Biochemist: Which surface does this minibinder cover on its target, a chemotaxis protein from Campylobacterales?

The target is: MKYEELIKELCDVIKESETNASKIYEDFEYLQESIESMSISLREKEKLTDKISNSLGLLQHQDLHRQKIERVVNFVCEKNHIDKSQYNLASSAKNIDNTEDNMSEEELEALIKQMQG

The starting binder is: DKEKFKKLVEKIEKKMPKAQRRQFKAQLKLLKIVLKLLKKAKKKVSKDGGDKAKKKFKIYRRMFFRALKNLFKIFNGDGREFVVEFIEFLKSFL

Folding the sequences together gives this model.
Amino acid sequence: MKYEELIKELCDVIKESETNASKIYEDFEYLQESIESMSISLREKEKLTDKISNSLGLLQHQDLHRQKIERVVNFVCEKNHIDKSQYNLASSAKNIDNTEDNMSEEELEALIKQMQG
Amino acid sequence: DKEKFKKLVEKIEKKMPKAQRRQFKAQLKLLKIVLKLLKKAKKKVSKDGGDKAKKKFKIYRRMFFRALKNLFKIFNGDGREFVVEFIEFLKSFL
């Protein structure tokens, strides 16, 4: 009862955070393309691109906070025998907590090398 | 092959709950932007080789790794069966 209200509030935060990030990514894609076509110096293009890249890094880091919130929600649901399926949580948050599925830096680097080449 | 990727993405999305689809779409958008930055930075390192170019390449590579990790965490649920196809497509894109 009170736990369901708390879970709903946290899930709303997660949903809003993901929606906002997606909208911002769309805006950054537009800005990146616009910068490429602008009649401005290469130095000015680099400064604008650096701002976009710094902001992308911050948004990517913010996604880690969302993942932490999902882990907390999963823990609360599990301890209180609340059916998680009704909240549409990403299953990846639980797998992160328990998982042998985490990709090591070496495995990820190998994947990137395959993808690059 | 762009059409092939589109069909793969649609197939993956249909198997995901709504919340996972939003997360997948967001990470996919991030991956596309970072990949463009990474390819551009890689070319600049090859051409120039300066410390600034190498630093940007490392930053974008780290962002790319994080985006891939997040996508694979999503795949670890309902999308796992498509991981191989997705990796093969990304290899062809690069």

Structural biologist: It covers a largely helical surface where acidic and nonpolar side chains mix, plus part of a long loop and the C-terminal helix. Binder helices 2 and 3 make most of the contacts. All structures and binding effects here are computed, not measured, and may be mistaken.

Biochemist: What does K56→V + I87→L do, in binder helices 3 and 4?

Structural biologist: It is predicted to be strongly deleterious, so the starting design remains the incumbent, our best so far. K56 forms a salt bridge with target D50, and I87 rests against target L111. The variant cannot be placed reliably, and neither mutation can be blamed alone.

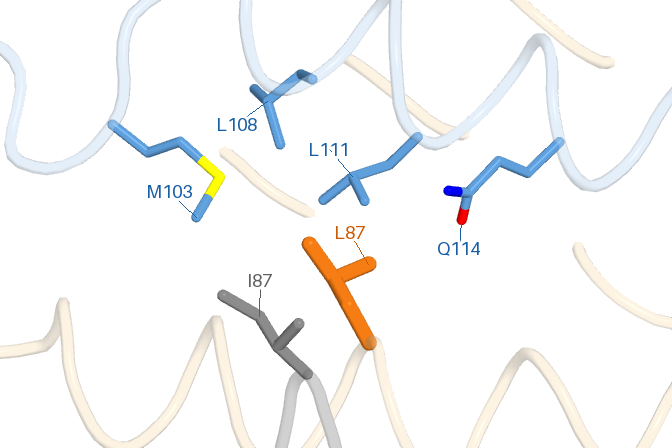
I87→L near target M103, L108, L111 and Q114, with the old side chain gray, the new one orange and target residues blue. Dashes in these pictures mark polar contacts in a single prediction; the description keeps to bonds found in a majority of the models.

Biochemist: And K56→R by itself?

Structural biologist: It comes out ahead in the prediction and becomes the incumbent. Arginine keeps the bridge to target D50 and adds one to E46. Its longer reach and broad charged tip probably suit acids spaced a helical turn apart.

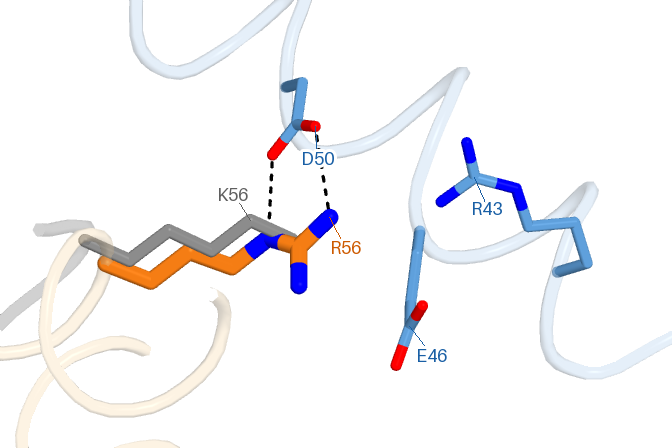
K56→R beside target R43, E46 and D50.

Biochemist: How does K44→R fare in helix 2?

Structural biologist: It is predicted to be neutral and is not kept. Either side chain pairs with target E46, so here arginine finds no additional partner.

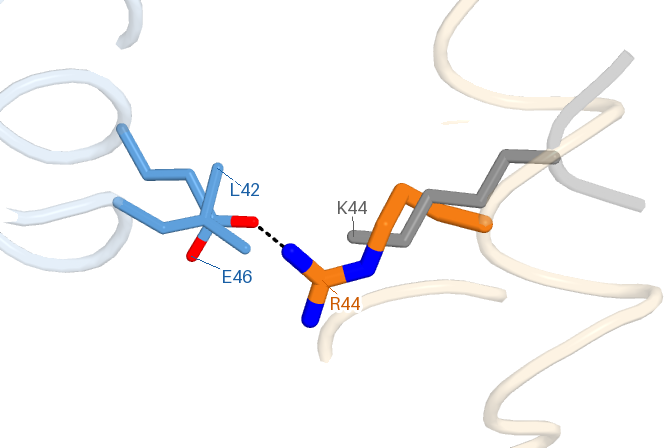
K44→R beside target L42 and E46.

Biochemist: What about K29→S, in the same helix?

Structural biologist: Predicted binding is about the same, and lysine stays. Serine still touches target Y25 but gives up the hydrogen bond to S22 and the salt bridge to E26. Those links may barely repay the cost of shedding water.

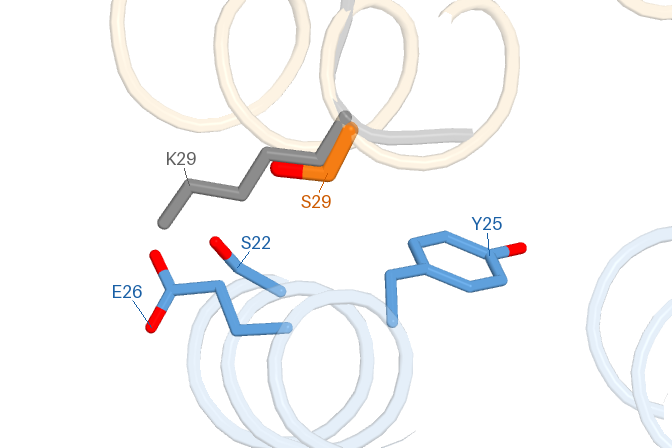
K29→S with target S22, Y25 and E26.

Biochemist: And L37→F, further along?

Structural biologist: Predicted binding is weaker, so the incumbent stands. Leucine only grazes target Q32, T49 and L56, whereas phenylalanine presses against Q32, I52, S53 and L56. More contact evidently need not help; the rigid ring may crowd the helices.

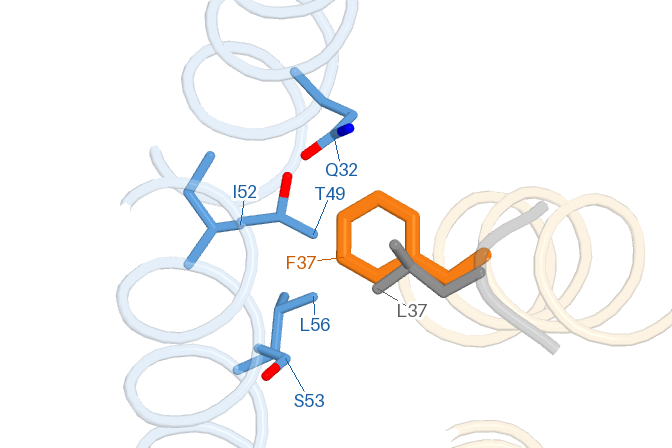
L37→F among target Q32, T49, I52, S53 and L56.

Biochemist: What happens with A67→L + L68→R in helix 3?

Structural biologist: The pair falls far behind in the prediction and is dropped. A67 lightly brushes target Q60, and L68 lies against target L108. The variant has no dependable modelled arrangement. Added bulk at 67 or a charge facing a nonpolar partner at 68 could be responsible.

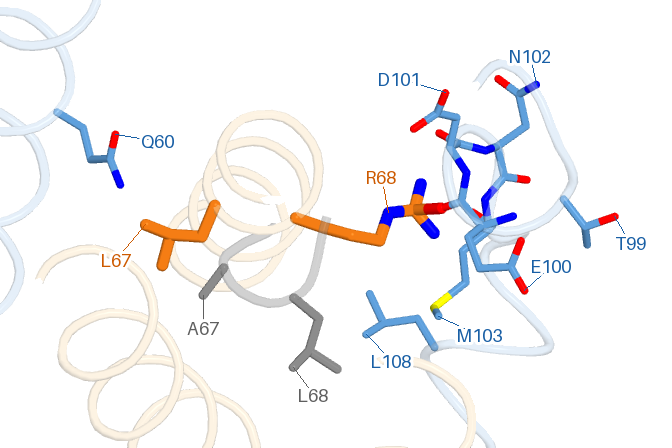
A67→L + L68→R near target Q60, M103 and L108.

Biochemist: How about Q23→V + F72→L, in helices 2 and 3?

Structural biologist: Together they are predicted to be neutral, and neither is kept. Valine touches target E18 but loses glutamine's hydrogen bonds to E18 and E70. Leucine preserves the ring's contacts with target L111, I112 and M115, while binder K69 gains contact with L111. Losses and gains may cancel.

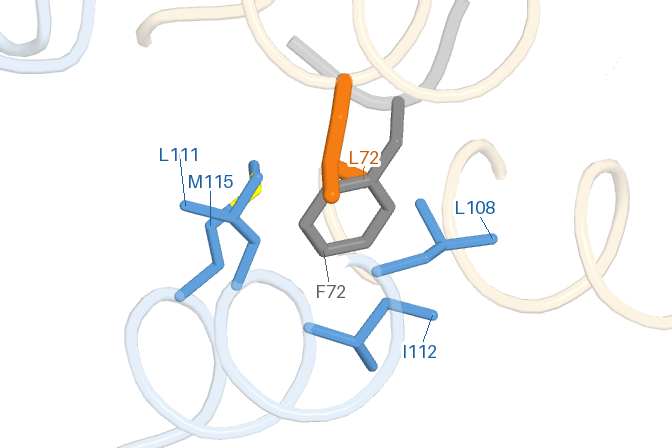
F72→L facing target L108, L111, I112 and M115.

Biochemist: And Q23→R + F64→L, in those same helices?

Structural biologist: This variant is predicted to be beneficial and becomes the incumbent. Arginine replaces the hydrogen bonds to target E18 and E70 with salt bridges. F64 has no consistent partner by now, and leucine only skims target I112 and M115. Binder Q27 also gains a hydrogen bond to target D63, and binder K32 a bridge to target E29. Charge pairing is a plausible cause, though the mutations are not separated.

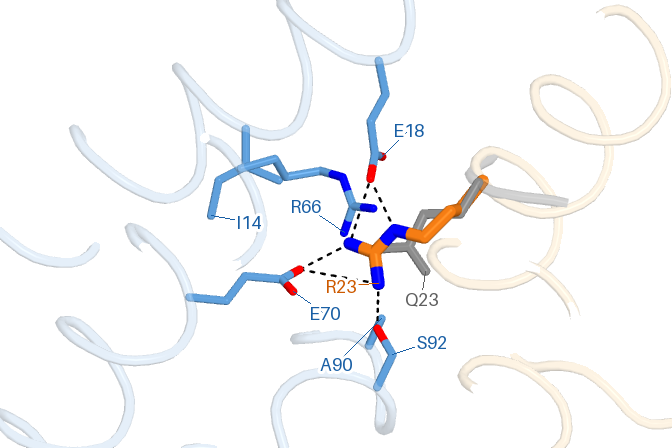
Q23→R near target E18, R66 and E70.

Biochemist: What does F65→Y do in helix 3?

Structural biologist: It comes out level in the prediction and is set aside. Tyrosine keeps contact with target E105 and L108 but loses I112, and binder K36 loses a bridge to target E29. The added hydroxyl finds no evident hydrogen-bond partner.

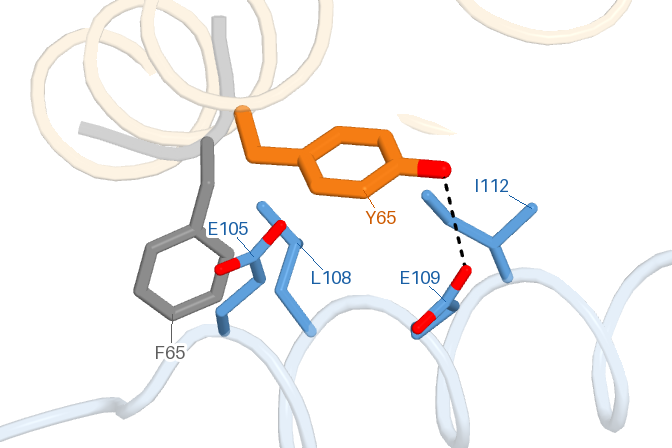
F65→Y beside target E105, L108, E109 and I112.

Biochemist: And R80→Y, in the loop after helix 3?

Structural biologist: Predicted binding is essentially unchanged, so the incumbent stays. A salt bridge to target E107 gives way to contact with M115, and the binder shifts. Binder F65 trades target I112 for M103, binder K73 reaches target A93, and binder K36 loses target E29. The exchange appears roughly even.

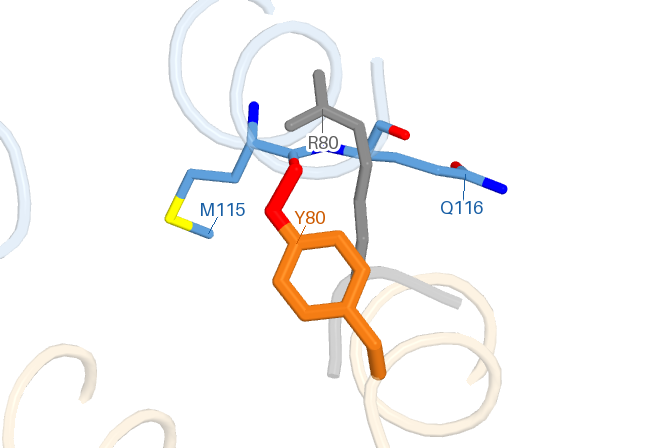
R80→Y near target M115 and Q116, with the old binder laid onto the new pose.

Biochemist: What comes of R22→K + A26→I in helix 2?

Structural biologist: The pair is predicted to be neutral and is not carried forward. Lysine loses arginine's contact with target K15 and bridge to E18. Isoleucine settles against target E18, S22 and Y25, which alanine scarcely reaches. That fuller packing may offset the lost charge pairs, which include those from binder K32 and K36 to target E29.

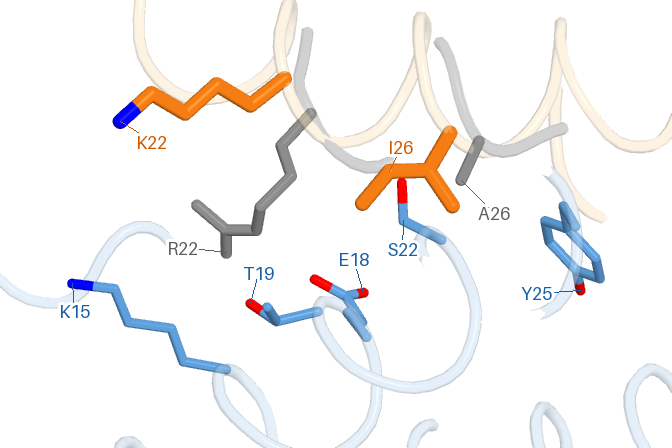
R22→K + A26→I with target K15, E18, S22 and Y25.

Biochemist: How does L30→A + R61→M fare, across helices 2 and 3?

Structural biologist: Predicted binding is much weaker, and both are discarded. L30 spans target Y25, L56 and Q60, while alanine reaches only Y25, and binder I33 loses that ring. At 61, methionine keeps target I112 and exchanges a hydrogen bond to Q116 for contact with L111 and M115. A hollow left at 30 is a reasonable suspect, but 61 may contribute.

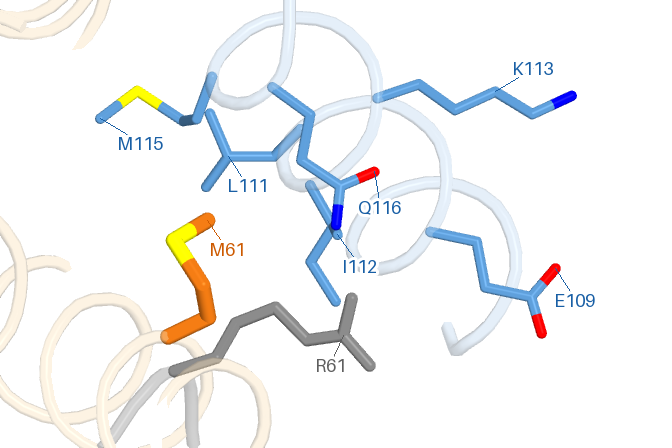
R61→M near target L111, I112, M115 and Q116.

Biochemist: What about R23→W + L68→M?

Structural biologist: It comes out behind in the prediction, leaving the incumbent in place. Tryptophan touches target E18, R66 and A90 but forfeits the bridges to E18 and E70. It hydrogen-bonds to target D63, while binder Q27 loses that bond. Methionine retains leucine's contacts with target L108 and I112, so the missing charge at 23 seems the likelier cause.

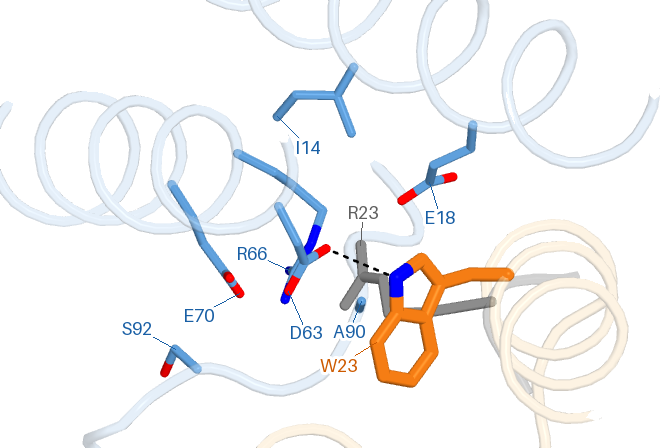
R23→W among target E18, D63, R66, E70 and A90.

Biochemist: And L37→E + Y60→N, in helices 2 and 3?

Structural biologist: That is predicted to be severely deleterious and is dropped. In the incumbent, L37 meets target Q32 and Y60 meets target S53; the variant's placement is too uncertain to give contacts. Glutamate may be repelled by this acidic face, and asparagine offers less packing surface than tyrosine.

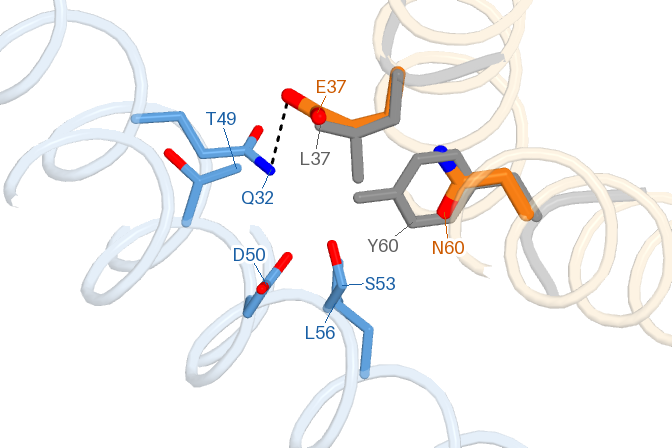
L37→E + Y60→N near target Q32, T49, D50 and S53.

Biochemist: What follows from L64→I + R80→S?

Structural biologist: Predicted binding is stronger, making this the incumbent. Neither new side chain holds a consistent target contact, and R80's bridge to target E107 disappears. The binder shifts: its L37 reaches target T49, and its K69 meets target I96 and hydrogen-bonds to the D97 backbone. Binder I33, K36 and F65 lose target Y25, E29 and I112, respectively. The benefit looks indirect, and local contacts do not explain it.

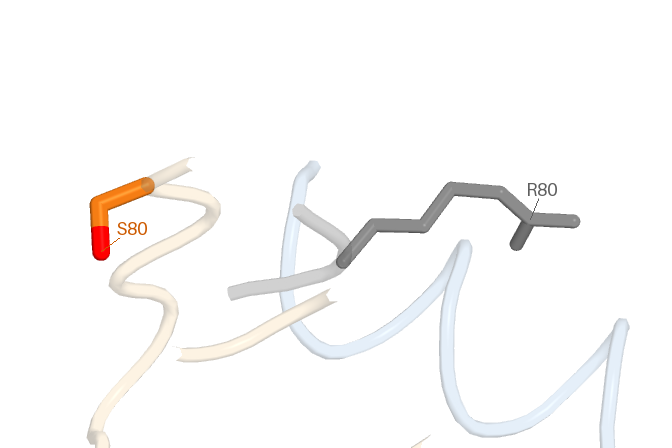
R80→S, with the old binder laid onto the new pose and no target residue close enough to draw.

Biochemist: How about K29→Y + K40→Y in helix 2?

Structural biologist: The pair is predicted to be deleterious and is not kept. Y29 still touches target Y25 and E26, without lysine's polar links. Y40 loses the bridge to target E36 and hardly reaches L42 and E46. Binder L37 and N70 also lose packing against target Q32 and D63, respectively. Since serine is tolerated at 29, the lost charge at 40 or the rings' bulk seems more likely to matter.

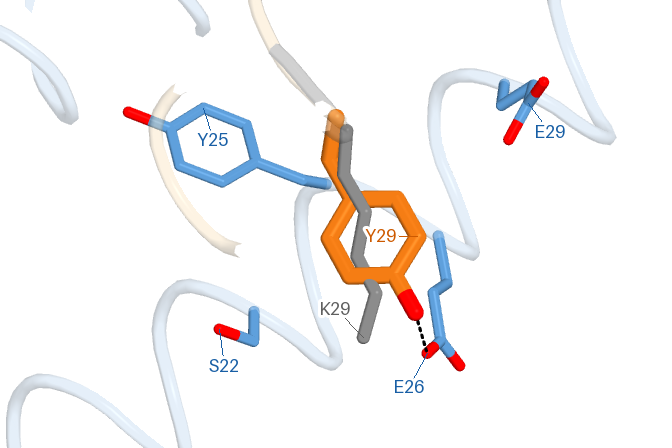
K29→Y beside target S22, Y25, E26 and E29.

Biochemist: And F65→M?

Structural biologist: It comes out ahead in the prediction and is kept. Phenylalanine at this stage touches only target M103, whereas methionine reaches M103, S104 and L108. Binder R66 gains a hydrogen bond to target N102, binder K69 a bridge to target E107, and binder V84 contact with target M115. Binder F75 and N76 lose target M115 and S91, respectively. A flexible chain may fit this loop-to-helix junction better than an aromatic ring.

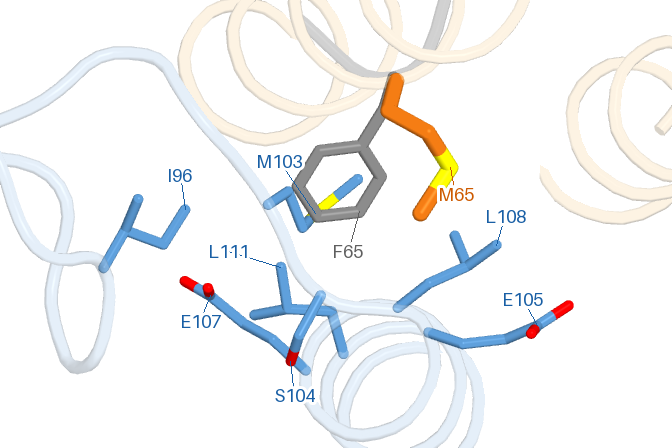
F65→M among target M103, S104, E107 and L108.

Biochemist: Which design is best overall?

Structural biologist: The one carrying Q23→R + K56→R + F64→I + F65→M + R80→S. Its predicted binding is much stronger than the starting design's, and its interface is modelled with confidence.

Its sequence is: DKEKFKKLVEKIEKKMPKAQRRRFKAQLKLLKIVLKLLKKAKKKVSKDGGDKAKKRFKIYRRMIMRALKNLFKIFNGDGSEFVVEFIEFLKSFL

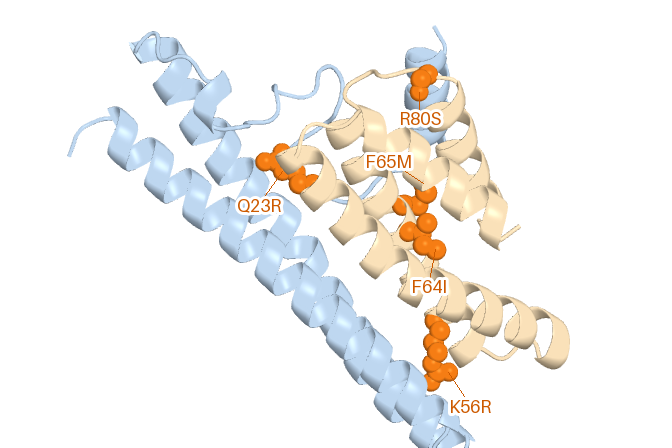
The final complex, with the target pale blue, the binder pale orange and side chains that differ from the start as orange spheres.

Biochemist: So what does this target want from a binder?

Structural biologist: The predictions favor positive charges around a nonpolar center. Arginine suits sites where it spans neighboring acids: binder 56 against target E46 and D50, and probably binder 23 against target E18 and E70. Lysine suffices at binder 44, and binder K40 seems worth keeping opposite target E36.

In the center, they favor aliphatic side chains at binder 30 and 33 against target Y25 and L56, with leucine nearby at 37. Toward the target's C-terminal helix, they favor flexible methionine at binder 65 and nonpolar residues at 68 and 72, while binder R66, K69 and K73 engage the target's loop. Binder I64 and S80 are supported only as a pair.

They disfavor phenylalanine at binder 37. Less certainly, because these mutations come with partners, they argue against shrinking 30 or 60, enlarging 67, placing an acid at 37 or arginine at 68, and removing the positive charge at 23, 40 or 56.